# Substitutions in a minibinder against a putative DNA ligase

The target is a putative NAD-dependent DNA ligase from an unclassified Machinavirus, or possibly one domain of it.

Target sequence: MAKMTLVIKEGRNGTNVEIMSTLQSMVEPTGKYSPENCIARFRKLMLSHSYIYYHCGENAISDHEWQRWAYMLMVLQDSFPDACTQGFYDEAFVNWDGSSGYDLPVDDEIRSWAEKDFRIYRQAQLVHPEG

Starting binder: LSEENKAALREDPKEMDFKLDVIYGGMVMNLAEQERAGSSLGAMLRTIETHVRLMIAVIEDHEAFVAEVRSR

Predicted complex (target, then binder):
């Protein structure tokens, strides 16, 4: 499988090697893991889980996991600028720096996605209380 | 089934696959961090269990969605 070239971004916590390795194994030139499709799916994750955090007052994932997803999206967008103009929340992620999801948009579709993910992630957490 | 419902049935497995791959990647990254931090084997096993449960929840949600669409 031909490997896609990714732009290396330096993270503040020094865990970028594992993140870059994961993206390298995931992204493919075409198909369901094309750069365009990966960007769209990570945009969807950032929109839905930011809604859960900022508009529901809940956490479905840790802050650390949210930051990893944000970093992965930023690497993808920097690596594949032509895929960033695709018609799926393009404007919301122009020069998005991943520092917070507070200013990301909210609409009925995002709320629907967030409600689904909250049920899934919350259900998995109910067997293992945080401690 | 409507064309909208048929399209949803085609797309939902792709979304499921993506979520599973993201969860798996997060598990691998979390375990690597725990190993570097010197976490106990028990703590690492609990991380695996949590991520597997989340993957199962994703699969179950997909199965429920398919059943619900087909009941329309």
């Amino acid at each position: 499988m031909a490997k896609m070239t990714l732009v290396i971004k330096e993270g503040r916590n020094g865990t970028n090697v594992e993140i870059m390795s994961t993206l390298q194994s995931m992204v493919e030139p075409t198909g369901k893991y094309s750069p365009e499709n990966c960007i769209a799916r990570f945009r969807k994750l950032m929109l839905s889980h930011s809604y859960i955090y900022y508009h529901c007052g809940e956490n479905a994932i840790s802050d650390h996991e949210w930051q990893r997803w944000a970093y992965m999206l930023m690497v993808l967008q920097d690596s594949f600028p032509d895929a960033c103009t695709q018609g799926f929340y393009d404007e919301a992620f122009v020069n998005w720096d991943g520092s917070s999801g507070y200013d990301l948009p909210v609409d009925d579709e995002i709320r629907s996605w967030a409600e689904k993910d909250f049920r899934i992630y919350r259900q998995a957490q109910l067997v293992h209380p945080e401690g | 089934l409507s064309e909208e419902n048929k399209a949803a049935l085609r797309e939902d497995p792709k979304e499921m696959d993506f979520k599973l791959d993201v969860i798996y990647g997060g598990m691998v990254m979390n375990l690597a961090e725990q190993e570097r931090a010197g976490s106990s084997l028990g703590a690492m096993l609990r991380t695996i269990e949590t991520h597997v449960r989340l993957m199962i929840a994703v699969i179950e949600d997909h199965e429920a969605f398919v059943a619900e669409v087909r009941s329309r």

All structures and effects described here are computed predictions, plausible but untested by experiment.

## 1. K19W

It seems from the prediction that the K19W mutant binds far less strongly than the starting design, our first baseline. On binder helix 1, K19 forms a salt bridge with target D117, despite lying near the target's positive K116. With tryptophan, the binder cannot be placed reliably, so lost charge and added bulk are both possible causes.

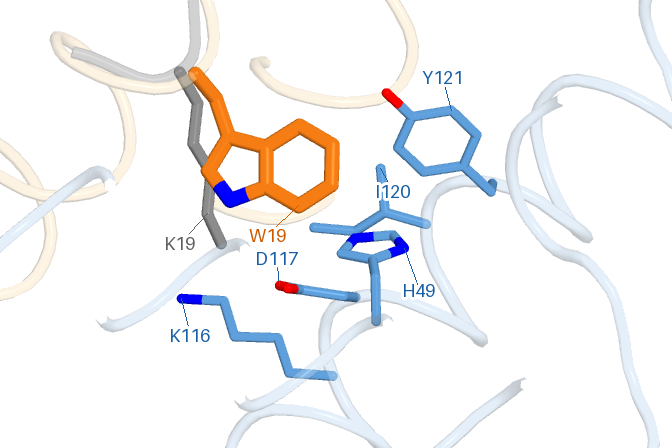
K19W near target K116 and D117, with the old side chain gray, the new one orange and target residues blue. Only one of the repeated predictions is pictured each time, with dashes for its possible hydrogen bonds; only those that persist from model to model count as bonds in the text.

## 2. M29L

My guess is that M29L weakens predicted binding. Both side chains rest against target E18, I19 and R68, but branched leucine may fit less well than flexible methionine. Elsewhere, binder D12 loses its salt bridge to target K116.

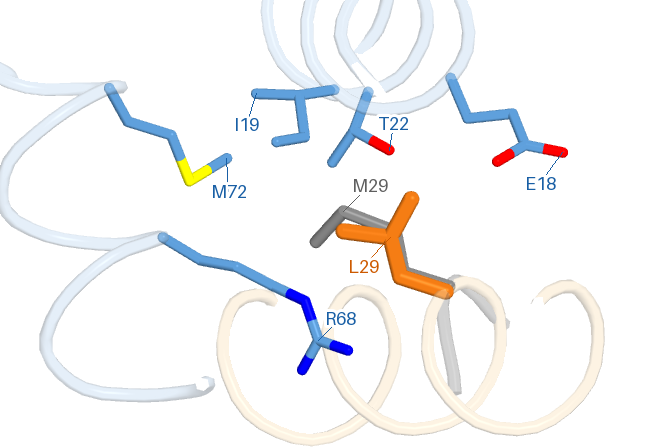
M29L with target E18, I19 and R68.

## 3. F18R

For the F18R mutant, modelled binding probably deteriorates sharply. The binder's phenyl ring nestles among target Y33, R41, F42 and L45. Arginine yields no dependable bound structure, plausibly because it brings positive charge into a mostly nonpolar site beside another arginine.

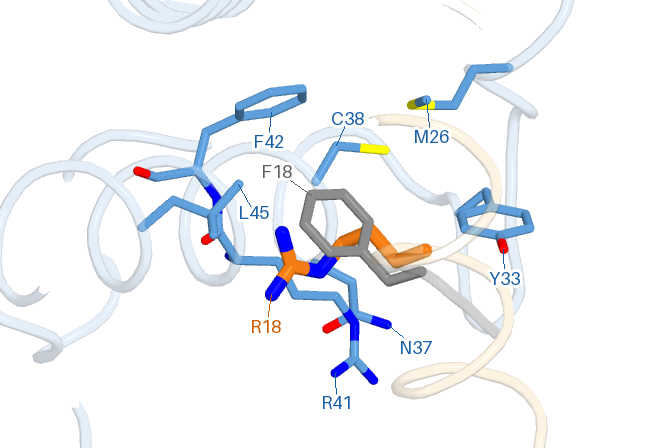
F18R, overlaid on the earlier pose, with target Y33, R41, F42 and L45.

## 4. R36F

The R36F mutant seems, as modelled, to bind about as strongly as the baseline, and is not kept. Binder R36 pairs with target E18, whereas phenylalanine finds no lasting partner. That salt bridge appears dispensable.

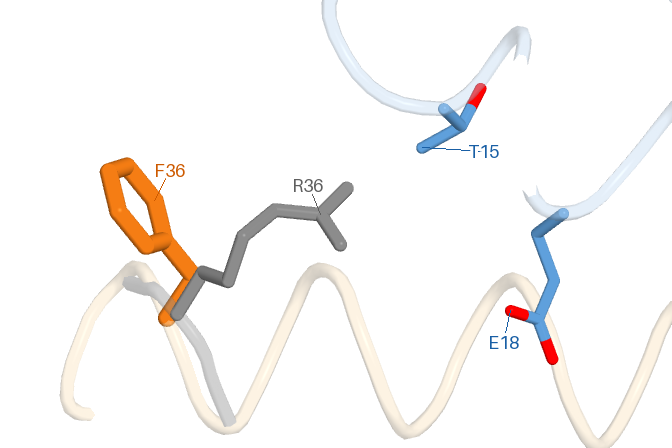
R36F with target T15 and E18.

## 5. L54F

I expect that L54F weakens binding. On binder helix 2, leucine lies against target I120, Y121 and A124. Phenylalanine trades I120 for Q125, while binder A57 takes up contact with I120. The larger ring may disturb how these helices fit together.

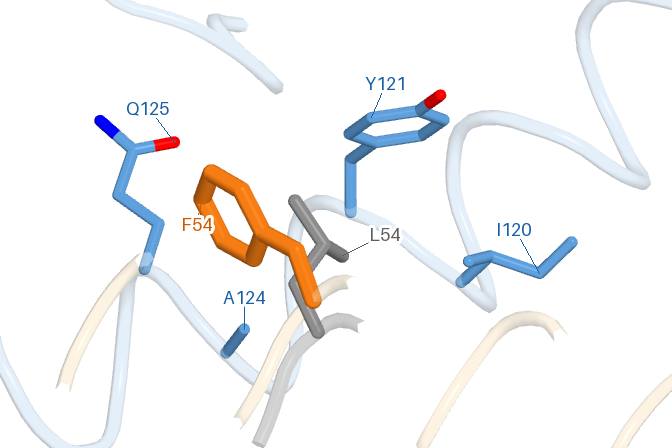
L54F with target I120, Y121, A124 and Q125.

## 6. N30D

For the N30D mutant, predicted binding probably improves, and it becomes the baseline. The asparagine on binder helix 1 only grazes target R68. Aspartate, similar in size but negative, forms a salt bridge with it, the likely source of the gain. Binder G26 also adds a backbone hydrogen bond to R68, and binder D61 a salt bridge to target R119.

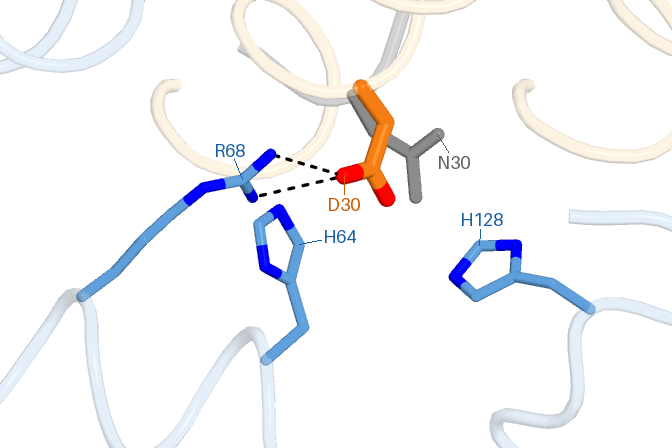
N30D with target H64, R68 and H128.

## 7. F18K

It seems that F18K leaves computed binding far weaker than the baseline's. Binder F18 now touches target M26 alongside its earlier partners, and its backbone hydrogen-bonds to target Y33. Lysine, like arginine, leaves the binder's placement uncertain, again suggesting that this pocket resists positive charge in place of the ring.

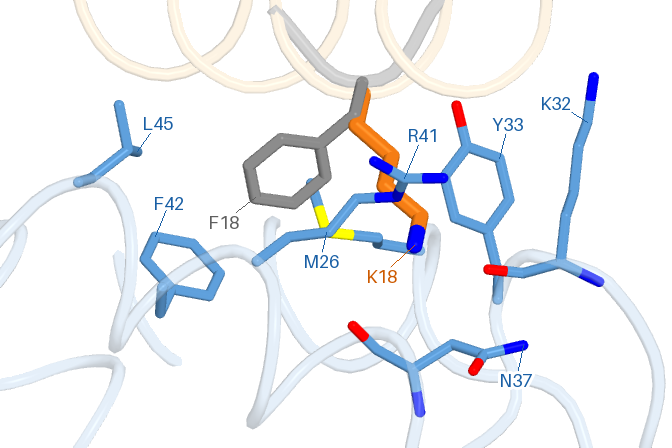
F18K, overlaid on the earlier pose, with target M26, Y33, F42 and L45.

## 8. E15Q

My guess is that E15Q lowers predicted affinity. The salt bridge from binder E15 to target K44 becomes a hydrogen bond. Glutamine has nearly the same shape as glutamate, so the charge itself appears to matter.

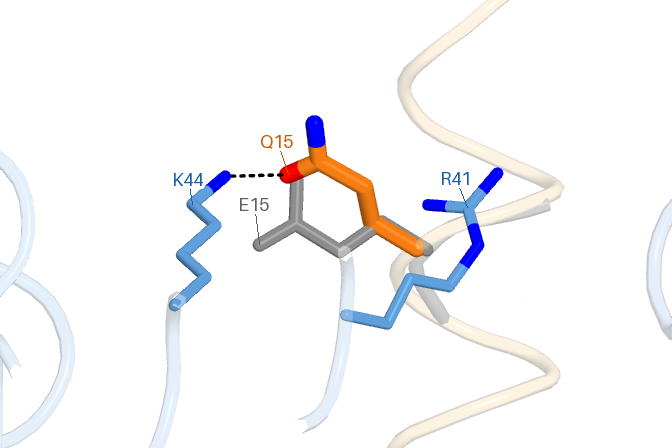
E15Q with target R41 and K44.

## 9. N5D

For the N5D mutant, modelled binding probably improves, and the substitution joins N30D in the baseline. Neither side chain, early in binder helix 1, keeps contact with the target. Elsewhere, binder D21 gains a salt bridge to target K32, while binder G26 loses its bond to target R68. The contacts offer no direct explanation.

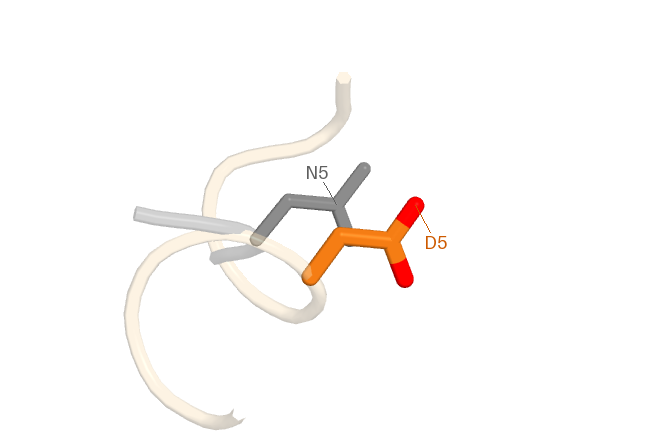
N5D, with no target residue close enough to draw.

## 10. V28K

It seems that the V28K mutant roughly matches the baseline in predicted affinity, and it is not carried forward. Neither valine nor lysine consistently engages the target from this spot on binder helix 1, which may explain the tolerance.

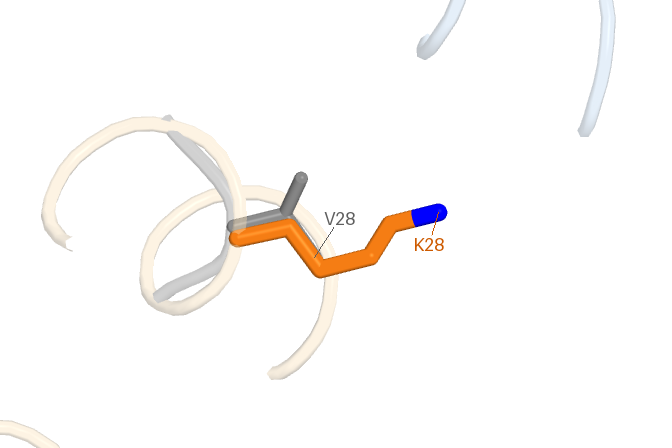
V28K, with no target residue near enough to show.

## 11. E15D

I expect that E15D greatly weakens binding. In the current baseline, binder E15 bridges target K44 and K116. The shorter aspartate pairs with target R41 instead, and binder E11, D12 and D21 lose their salt bridges to target R41, K116 and K32, respectively. Read alongside E15Q, this suggests that the position needs reach as well as charge.

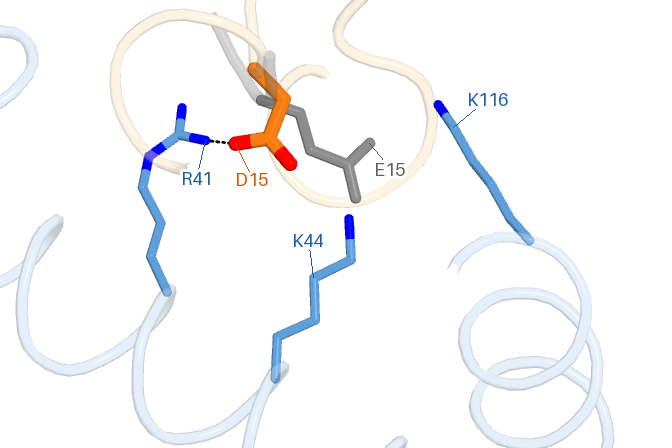
E15D with target R41, K44 and K116.

## 12. K14A

For the K14A mutant, computed binding probably deteriorates. Binder K14 only brushes target R41, as does alanine, and new contacts appear elsewhere, including binder M29 against target M72. These changes do not account for the decline.

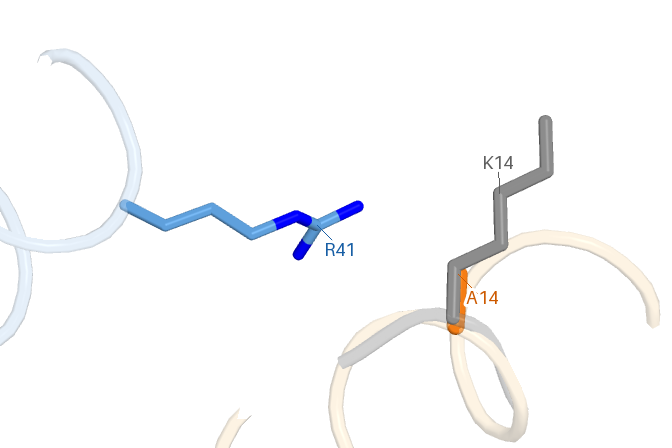
K14A with target R41.

## 13. D17L

The D17L mutant seems, in the prediction, to bind far less strongly than the baseline. Binder D17 makes only glancing contact with target K32 and Y33. With leucine, a backbone hydrogen bond to Y33 forms, but binder D21 loses its salt bridge to K32. The aspartate may help maintain an acidic patch facing that lysine.

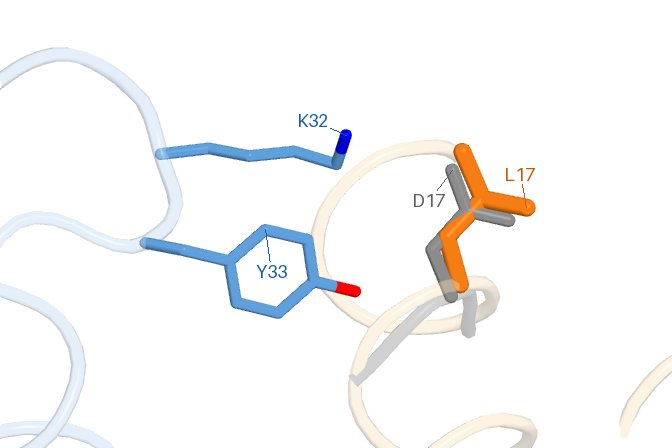
D17L with target K32 and Y33.

## 14. E33Q

My guess is that E33Q severely weakens modelled binding. Binder E33 hydrogen-bonds to target H64 and forms a salt bridge with target R68. Glutamine keeps only a faint contact with H64, and the distant salt bridges of binder E11 and D12 also vanish. The carboxylate may anchor this end of helix 1.

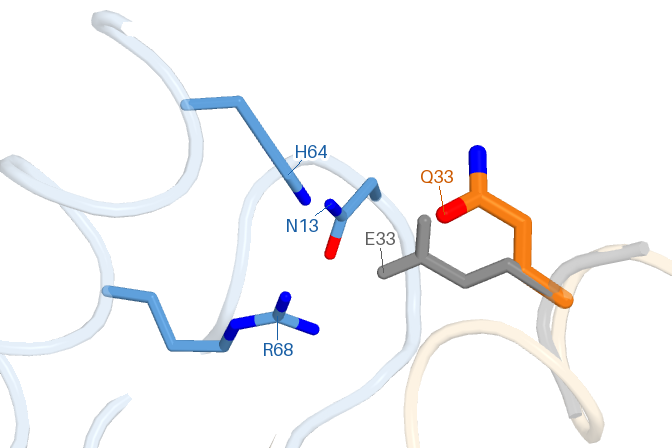
E33Q with target H64 and R68.

## 15. K14Y

For the K14Y mutant, predicted binding probably declines. Where the binder's lysine skims target R41, tyrosine leans on target K32, which loses its salt bridge to binder D21. That exchange may be costly, but alanine also fares worse here, so lysine may contribute something the contacts miss.

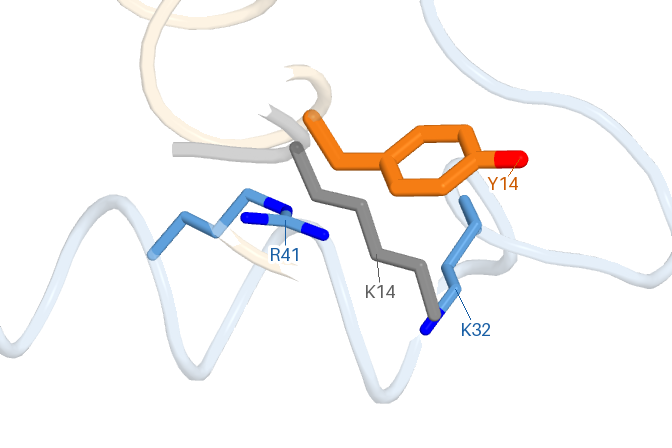
K14Y with target K32 and R41.

## 16. A32H

It seems that the A32H mutant, as computed, binds less strongly than the baseline. Binder A32 sits against target E18, and histidine keeps that contact while adding a hydrogen bond. The contacts leave the decline unexplained, although fitting and desolvating a larger polar group may cost more than the bond returns.

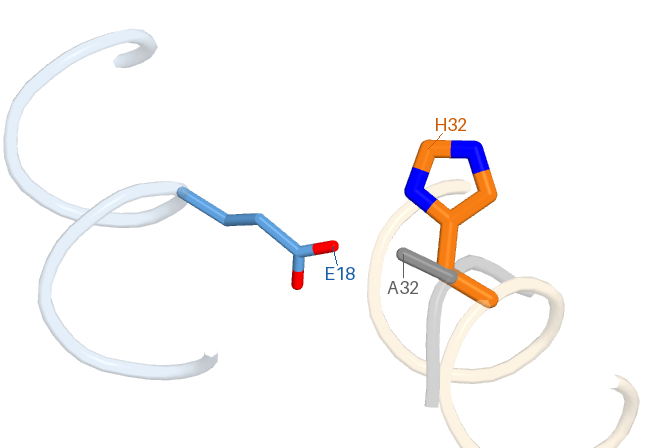
A32H with target E18.

## 17. D21G

I expect that D21G greatly weakens binding. Binder D21 pairs with target K32 and both touches and hydrogen-bonds to target Y33. Glycine gives all this up and scarcely reaches target M26. The lost interactions are the likely cause, and glycine may also loosen the helix.

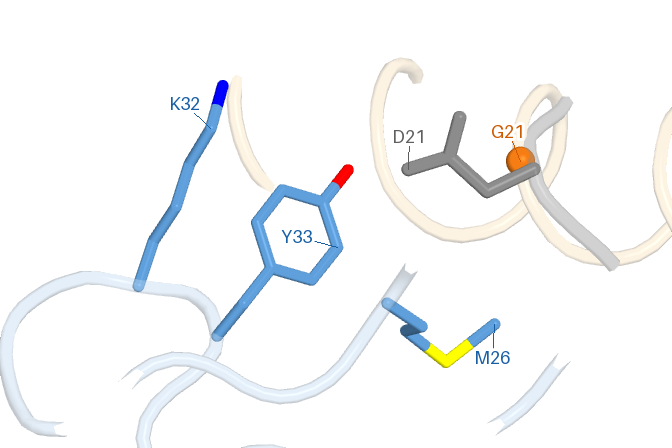
D21G with target M26, K32 and Y33.

## 18. E60K

For the E60K mutant, predicted binding probably stays about the same, and the baseline stands. On binder helix 2, E60 hardly meets target Q123, and lysine makes no persistent contact. The position appears too peripheral for a charge reversal to matter.

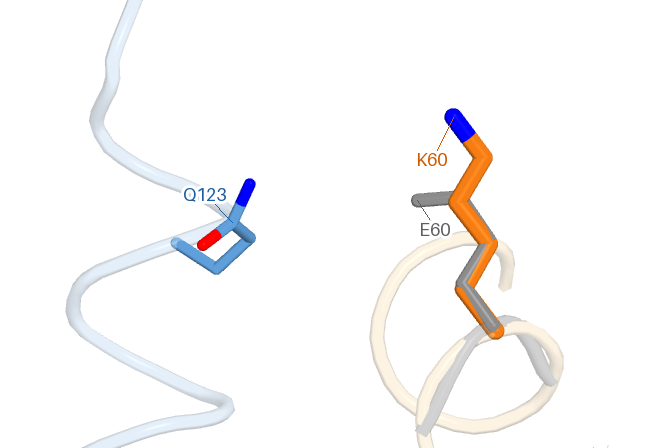
E60K with target Q123.

## What the predictions favor

The best design combines N30D and N5D, and is predicted to bind far better than the starting binder.

Final binder: LSEEDKAALREDPKEMDFKLDVIYGGMVMDLAEQERAGSSLGAMLRTIETHVRLMIAVIEDHEAFVAEVRSR

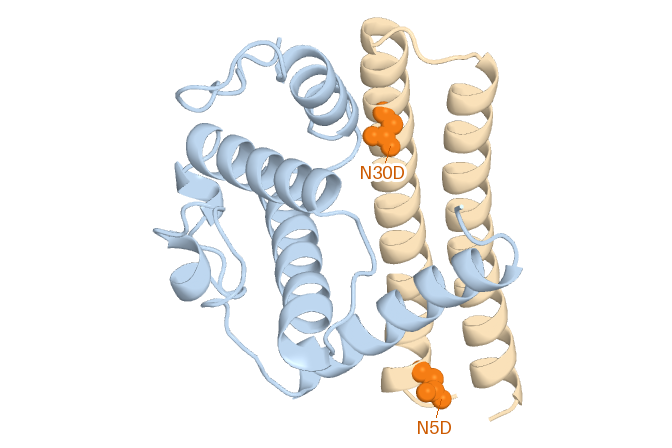
The final complex, with the target pale blue, the binder pale orange and the substituted side chains as orange spheres.

The predictions favor a nonpolar face on binder helix 1: an aromatic F18 in the pocket around target Y33, F42 and L45, and a flexible M29 against target I19. Binder V22 also lies on this face but is untested. On helix 2, leucine is preferred to phenylalanine at position 54.

Around these, they favor acidic binder side chains facing the target's basic ones: a full-length glutamate at 15 for K44 and K116, aspartates at 17 and 21 near K32, and D30 and E33 for R68. Binder K19, opposite target D117, is worth keeping, as are binder D5 and K14, whose roles are unclear. Binder positions 28, 36 and 60 tolerate the substitutions tried.

The changes to avoid in the binder are positive charge at 18, loss of the acid at 15, 17, 21 or 33, a shorter acid at 15, leucine at 29, and bulky rings at 19, 32 or 54.